A small serine on one helix of the target sits tightly enclosed by an antibody's light chain, held by hydrogen bonds to both its side chain and its backbone. The target is a SET domain-containing protein from Brucella, possibly a single domain of it, and the binder is an antibody Fv with a heavy chain (HC) and a light chain (LC). All structures and binding outcomes described here come from computation, not measurement.

Target sequence: MTAAPIRYLLSTPSFARNDAEVDFKLRPAPRRRGDKSQWVDGDGIKVRLVSRAANLRGLKQGAEIYVGYGYEHWPLSERIDASILIRMRNFNELAFQNSRI

Starting design: VH: DVQLQESGPSLVKPSQTLSLTCSVTGDEVGLGYWSWIRKFPGNRLEYMGYVDPSGSTAYNPSLKSRISITRDTSKNQYYLDLNSVTTEDTATYYCANEGLRYWGQGTLVTVSA VL: DIVLTQSPATLSVTPGNSVSLSCRASQSVGNHLHWYQQKSHESPRLLIKYASERESGIPSRFRGRGRGTRFRLSINSVETEDFGMYFCQQAYTDSVTFGGGTKLEIK

Computed backbone of the complex, before any changes:
Amino acid sequence: MTAAPIRYLLSTPSFARNDAEVDFKLRPAPRRRGDKSQWVDGDGIKVRLVSRAANLRGLKQGAEIYVGYGYEHWPLSERIDASILIRMRNFNELAFQNSRI
Amino acid sequence: DVQLQESGPSLVKPSQTLSLTCSVTGDEVGLGYWSWIRKFPGNRLEYMGYVDPSGSTAYNPSLKSRISITRDTSKNQYYLDLNSVTTEDTATYYCANEGLRYWGQGTLVTVSA
Amino acid sequence: DIVLTQSPATLSVTPGNSVSLSCRASQSVGNHLHWYQQKSHESPRLLIKYASERESGIPSRFRGRGRGTRFRLSINSVETEDFGMYFCQQAYTDSVTFGGGTKLEIK
Repeated sequence: MTAAPIRYLLSTPSFARNDAEVDFKLRPAPRRRGDKSQWVDGDGIKVRLVSRAANLRGLKQGAEIYVGYGYEHWPLSERIDASILIRMRNFNELAFQNSRI
Repeated sequence: DVQLQESGPSLVKPSQTLSLTCSVTGDEVGLGYWSWIRKFPGNRLEYMGYVDPSGSTAYNPSLKSRISITRDTSKNQYYLDLNSVTTEDTATYYCANEGLRYWGQGTLVTVSA
Repeated sequence: DIVLTQSPATLSVTPGNSVSLSCRASQSVGNHLHWYQQKSHESPRLLIKYASERESGIPSRFRGRGRGTRFRLSINSVETEDFGMYFCQQAYTDSVTFGGGTKLEIK
């Protein structure tokens, strides 16, 4: 038994709702204590906001990510580090069309 | 590991275009952020600009009318073009990857009549 | 542009003594301030990222601190291989800038 799968949205707090709900068509998740996930995608997988590059360092090899418009507003240093981590950990960038069919 | 190597002319005449090539091994130019930096006589560093994974660029505002950074992913190279050079563009030019963790050895370009 | 002002311009030190180098930003860069070393005839080398995070392979005698507009690089017990130029750099904005540098030289 492994932990339940989770996906990540790279964005800022201010852009995250629009990125998730409008652009990627994610549904808001019911609030639960201890659960940081804010959305559920079309595959039924919980999605958590990541707003800092430091929070990518702990993610497992092959983590699945949505890259939101808010990501373009990260400081340059953080976008550079995220780009490195995406390659080094083989994060899988999900296309918004795949989550909307 | 990642290696970067600058190549191009060491002497350029004023008003010409300075063109340099960065050849990359150990990483893919189509992925990540790829930068040009120069060091003037007197040890002052200037960040010139980058090309990002999408192929978009950002340039130092003081150079924006004269600079172009491009890439060729099939050759695993990226390029600097600096138009209308003057003697004030004499510097050692470096290519460097994202985070400025890996640098080329630098190439001195002299702008002189 | 964000101007980074480094002081002193030159710092003379006897090996074994400790030094502190200053970098001041004209506006806040949060912790997006990075430190580089450049020895004679070499390319710059990343020492510290995000104000205080040592890069892999960098000796623990190098320590960075600061946030916002004021940053310092400390070198405890300077060794002979530490002489050279030290630059701070901000990559908070896309208009990346470097400080003017501090030359660390033997006294």

Numbering is sequential along each chain, not a standard antibody scheme. Binder residues carry HC or LC; the others belong to the target. The serine is Ser77, in a mostly helical stretch from Pro75 to Arg87. Each trial is compared with the working design, the best so far.

## Trial 1: HC Asp27

Glutamate in place of HC Asp27 is predicted to be neutral. This CDR-H1 residue forms a salt bridge with Arg87 before and after the mutation. The flexible arginine seems to accommodate either length of acid, and the working design keeps aspartate.

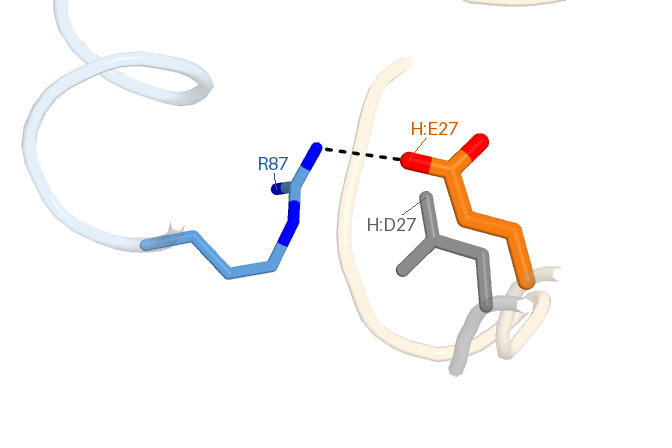
Glutamate in place of HC Asp27 beside Arg87, with the old side chain gray, the new one orange and the target blue. These views use one predicted model apiece and draw its polar contacts as dashes; a bond that most other predictions lack is treated as absent in the text.

## Trial 2: LC Tyr50

With alanine in place of LC Tyr50, predicted binding is far weaker. The CDR-L2 tyrosine lies against Ser77 and Asp81, hydrogen bonding to the backbone of the first and to the second. A methyl group can supply neither that surface nor those bonds, which probably explains the loss, although the variant has no reliable modelled structure to inspect.

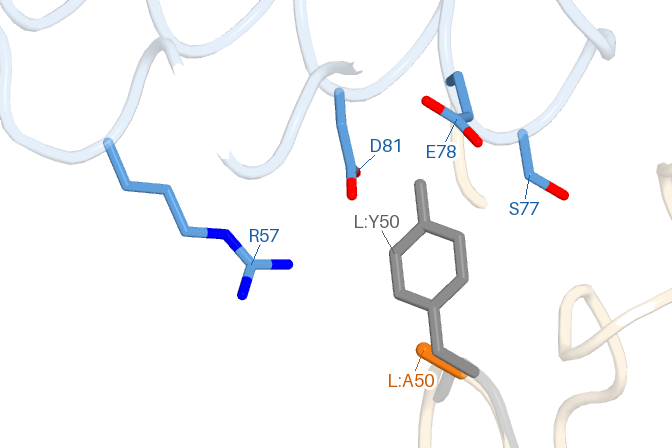
Alanine in place of LC Tyr50, overlaid on the earlier pose near Ser77 and Asp81.

## Trial 3: LC His32

Serine in place of LC His32 is predicted to be strongly deleterious. In CDR-L1, the histidine rests against Pro75, Ser77 and Glu78 and hydrogen bonds to Glu78. The variant cannot be placed on the target with confidence. Serine is polar too, but likely too short to cover this patch.

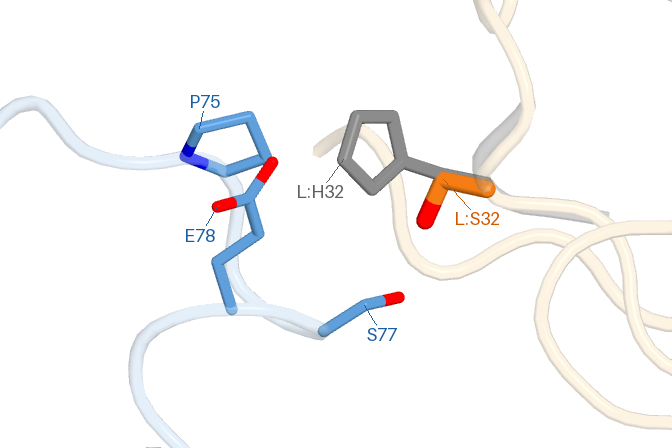
Serine in place of LC His32, overlaid on the earlier pose with Pro75, Ser77 and Glu78.

## Trial 4: HC Leu31

Glutamine in place of HC Leu31 leaves predicted binding about the same. Both side chains lie against Arg87 from CDR-H1, and the new amide adds no hydrogen bond to it. Elsewhere, the framework residue LC Lys49 gains a salt bridge with Asp81, to no evident benefit. Leucine stays.

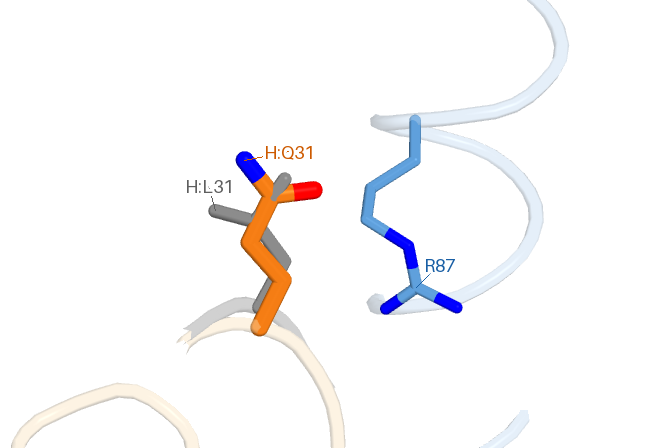
Glutamine in place of HC Leu31, next to Arg87.

## Trial 5: HC Tyr50, LC Tyr50 and LC Asp94

This trial combines tryptophan in place of HC Tyr50, proline in place of LC Tyr50 and glutamate in place of LC Asp94, and it comes out far behind in the prediction. Beforehand, HC Tyr50 in CDR-H2 touches Leu76, and LC Asp94 in CDR-L3 pairs with Arg79. No dependable pose emerges afterward. Proline is a plausible culprit, since it cannot make the hydrogen bonds of LC Tyr50, but the three effects cannot be separated.

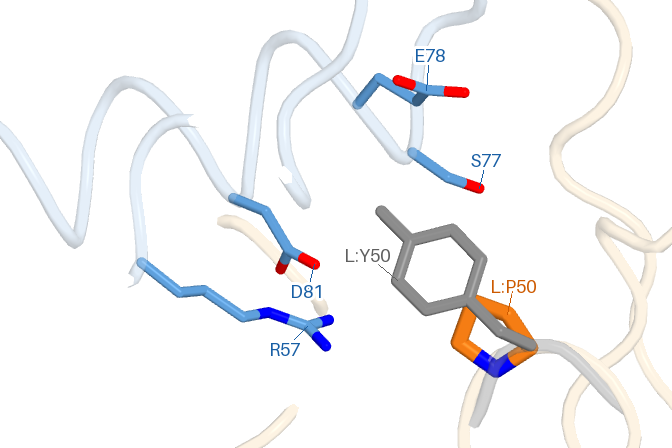
Proline in place of LC Tyr50, overlaid on the earlier pose near Ser77 and Asp81.

## Trial 6: LC Tyr50

Leucine in place of LC Tyr50 is predicted to impair binding severely, and how the variant would sit is uncertain. Leucine restores much of the bulk that alanine lacks, but it is neither flat nor able to donate a side-chain hydrogen bond. Hydrophobic volume alone seems insufficient against the polar Ser77 and Asp81.

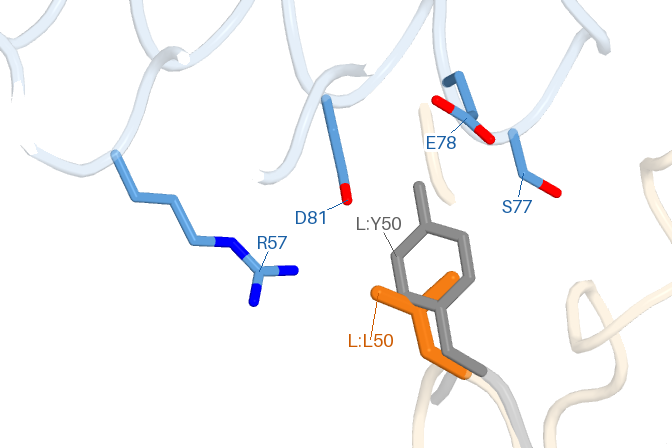
Leucine in place of LC Tyr50, overlaid on the earlier pose near Ser77 and Asp81.

## Trial 7: LC Asp94

With tyrosine in place of LC Asp94, the design is predicted to bind more weakly. The salt bridge with Arg79 gives way to a hydrogen bond. The tyrosine also bonds to the backbone of Glu72 and touches Leu76, as LC Ala91 now does. These additions apparently fail to repay the lost charge pairing, so aspartate remains.

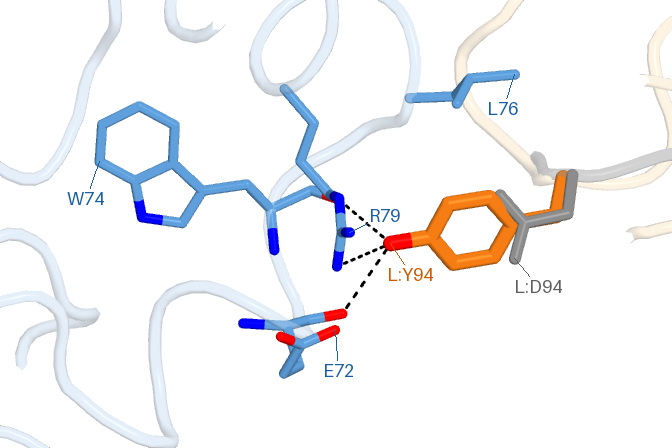
Tyrosine in place of LC Asp94, among Glu72, Trp74, Leu76 and Arg79.

## Trial 8: HC Gly32

Leucine in place of HC Gly32 is predicted to improve binding. The CDR-H1 glycine only grazes Ser83 and Arg87, whereas leucine settles against both and against Ile84. It probably fills unused space beside a hydrophobic part of the helix. LC Lys49 also leaves an unfavorable position near Arg57 and pairs with Asp81, though that pairing brought no gain in trial 4. The leucine joins the working design.

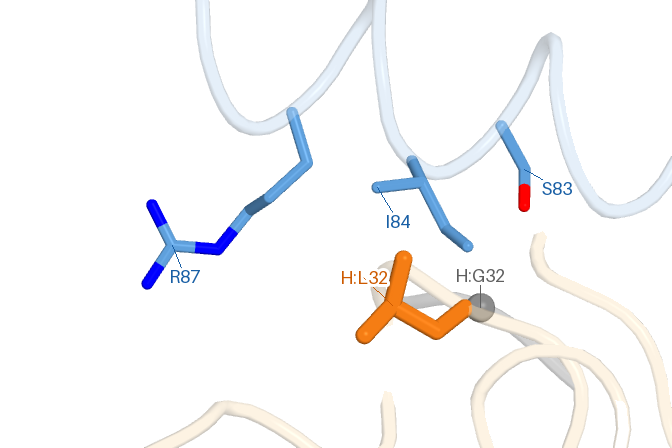
Leucine in place of HC Gly32, with Ser83, Ile84 and Arg87.

## Trial 9: HC Tyr33

Predicted binding is much weaker with leucine in place of HC Tyr33. This CDR-H1 tyrosine spans Leu76, Arg79, Ile80 and Ser83 and hydrogen bonds to Arg79. Leucine could suit the hydrophobic residues, but it is shorter and has no hydroxyl, so it likely serves only part of this mixed surface.

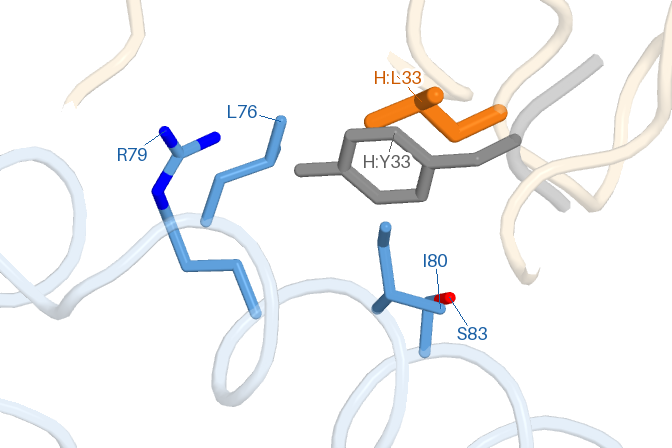
Leucine in place of HC Tyr33, with Leu76, Arg79, Ile80 and Ser83.

## Trial 10: LC His32

Leucine in place of LC His32 comes out far behind in the prediction, with no trustworthy model of the complex. A small polar residue and a larger nonpolar one have now both fared poorly here. The surface of Pro75, Ser77 and Glu78 seems to favor the histidine's combination of flat shape and polarity.

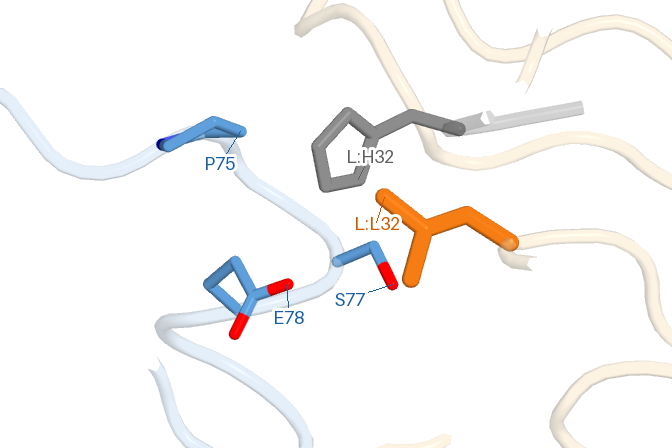
Leucine in place of LC His32, with Pro75, Ser77 and Glu78.

## Trial 11: HC Glu98, LC Glu53 and LC Tyr92

Tyrosine in place of HC Glu98, valine in place of LC Glu53 and leucine in place of LC Tyr92 are together predicted to be highly deleterious. In the working design, HC Glu98 in CDR-H3 touches Ile84, and LC Glu53 in CDR-L2 forms a salt bridge with Arg57. LC Tyr92 in CDR-L3 covers Pro75 and makes a backbone hydrogen bond with Leu76. The variant removes two acids and the ring over the proline, but its pose is unresolved and no single mutation can be blamed.

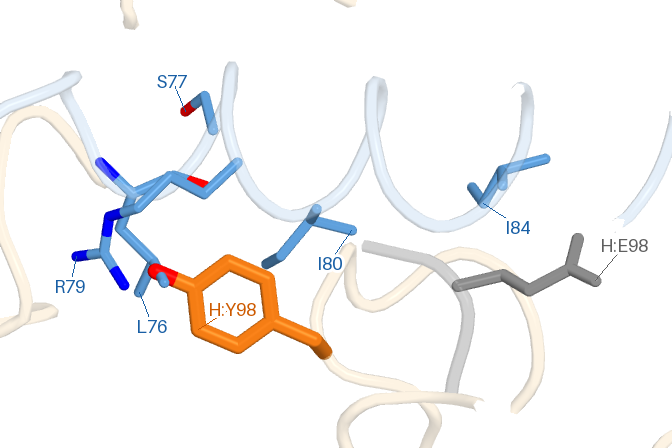
Tyrosine in place of HC Glu98, overlaid on the earlier pose near Ile80 and Ile84.

## Trial 12: HC Tyr33

Arginine in place of HC Tyr33 is predicted to weaken binding greatly, and it yields no convincing pose. Arginine has reach and can hydrogen bond, but it would bring a positive charge next to Arg79. It is probably also a poor substitute for a ring against Leu76 and Ile80.

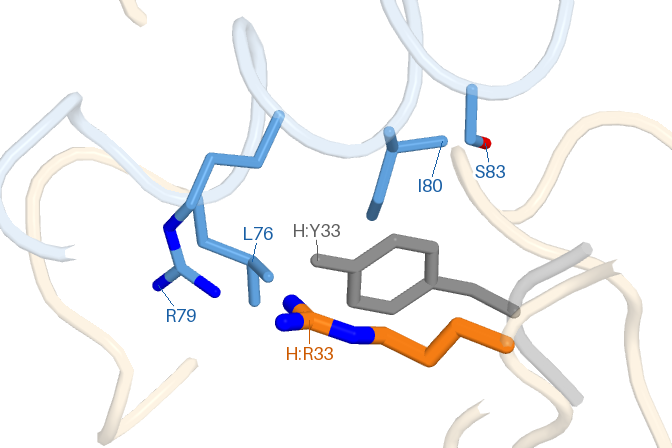
Arginine in place of HC Tyr33, overlaid on the earlier pose with Leu76, Arg79, Ile80 and Ser83.

## Trial 13: HC Leu31

Histidine in place of HC Leu31 comes out ahead in the prediction. It keeps the leucine's contact with Arg87 and adds a hydrogen bond, while nearby HC Glu28 gains a salt bridge to the same arginine. Glutamine brought neither in the earlier design, which suggests that the geometry of the polar group matters. Histidine is carried forward.

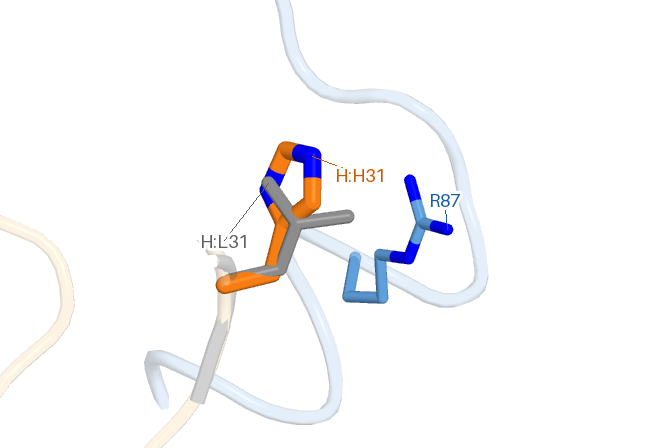
Histidine in place of HC Leu31, next to Arg87.

## Trial 14: HC Asp27, HC Tyr50 and LC Glu55

With glutamate in place of HC Asp27, histidine in place of HC Tyr50 and leucine in place of LC Glu55, the design is predicted to bind more tightly. HC Glu27 retains the salt bridge with Arg87 and now also lies against it. HC His50 still touches Leu76 but lacks a hydrogen bond to Arg79 that the tyrosine makes in the working design. LC position 55, in CDR-L2, has no persistent target contact with either residue.

The glutamate alone was neutral in trial 1, before its neighbors changed, and the contacts do not settle where the gain arises. All three mutations enter the working design.

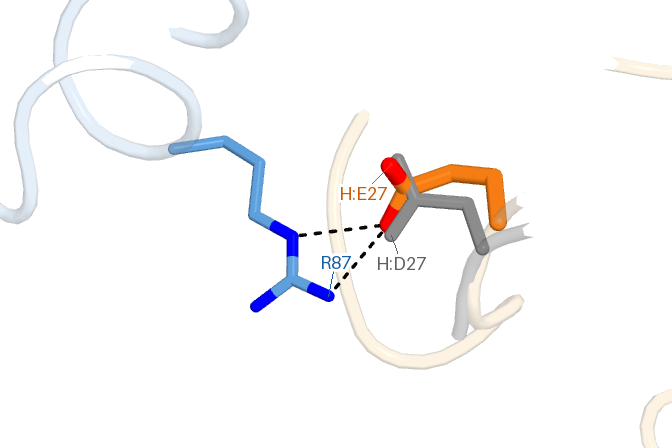
Glutamate in place of HC Asp27, beside Arg87.

## Trial 15: LC Thr93

Isoleucine in place of LC Thr93 is predicted to impair binding. The threonine only brushes Leu76, and isoleucine makes no lasting contact, but its CDR-L3 neighbors change. LC Ala91 trades its backbone hydrogen bond with Leu76 for simple contact, and LC Asp94 loses its salt bridge with Arg79. A regained bond from LC His32 to Glu78 does not appear to compensate. Threonine may help position the loop, and it stays.

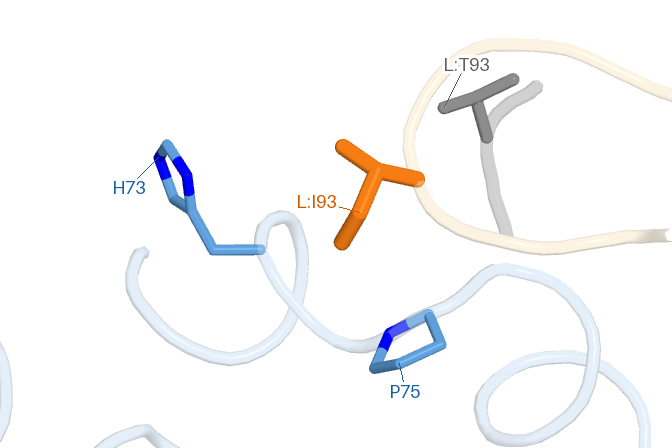
Isoleucine in place of LC Thr93, near His73 and Pro75.

## Trial 16: HC Glu28, HC Tyr33 and HC Gly99

Predicted binding is far weaker with glycine in place of HC Glu28, tryptophan in place of HC Tyr33 and threonine in place of HC Gly99. Glycine gives up a salt bridge with Arg87. Tryptophan still covers Leu76, Arg79 and Ile80, but hydrogen bonds to Ser83 instead of Arg79. In CDR-H3, threonine rests on Ile80, which the original glycine hardly reaches. The lost bonds to the arginines may outweigh that added contact, though none of the mutations is tested alone.

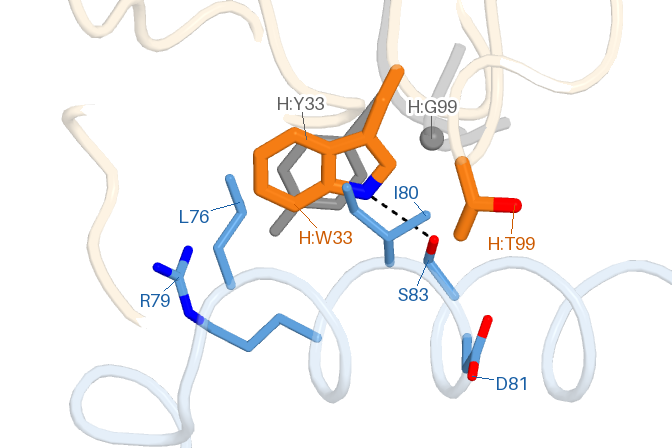
Tryptophan in place of HC Tyr33 and threonine in place of HC Gly99, with Leu76, Arg79, Ile80 and Ser83.

## Trial 17: LC Tyr50

Histidine in place of LC Tyr50 is predicted to be neutral. It keeps contact with Ser77 and the hydrogen bond to Asp81, while losing the bond to the Ser77 backbone and the close fit against Asp81. LC Ala91 also no longer nestles against Ser77. Set beside alanine and leucine, this suggests that a ring able to bond with Asp81 is what counts. The working design retains tyrosine.

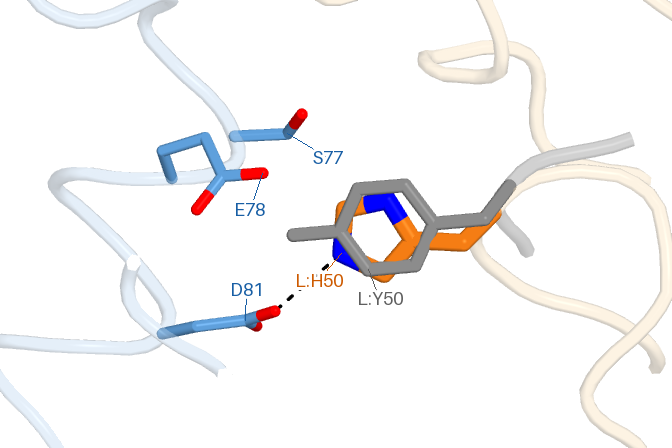
Histidine in place of LC Tyr50, with Ser77, Glu78 and Asp81.

## What the target favors

The best design is the one from trial 14, carrying HC Glu27, HC His31, HC Leu32, HC His50 and LC Leu55. It is predicted to bind far more tightly than the starting design, with a confidently modelled interface.

Final design: VH: DVQLQESGPSLVKPSQTLSLTCSVTGEEVGHLYWSWIRKFPGNRLEYMGHVDPSGSTAYNPSLKSRISITRDTSKNQYYLDLNSVTTEDTATYYCANEGLRYWGQGTLVTVSA VL: DIVLTQSPATLSVTPGNSVSLSCRASQSVGNHLHWYQQKSHESPRLLIKYASERLSGIPSRFRGRGRGTRFRLSINSVETEDFGMYFCQQAYTDSVTFGGGTKLEIK

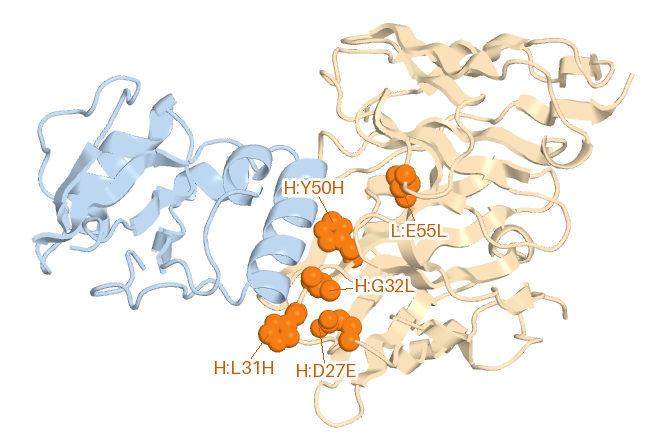
The final complex, with the target pale blue, the binder pale orange and the side chains that differ from the start as orange spheres.

Around Ser77, the predictions favor polar rings: histidine at LC 32, and tyrosine or histidine at LC 50 to bond with Asp81. LC His34 and the backbone of LC Ala91 and LC Tyr92 complete the hydrogen bonding to Ser77 and Leu76. Arg79 is best served by tyrosine at HC 33, which also covers Leu76 and Ile80, and by an acid at LC 94. Farther along the helix, the predictions favor leucine at HC 32 against Ile84, with histidine at HC 31 and acids at HC 27 and HC 28 around Arg87.

They disfavor small or aliphatic replacements for the rings at LC 32 and LC 50, leucine or arginine at HC 33, and changes in CDR-L3 that cost the salt bridge with Arg79, even when new contacts appear in exchange.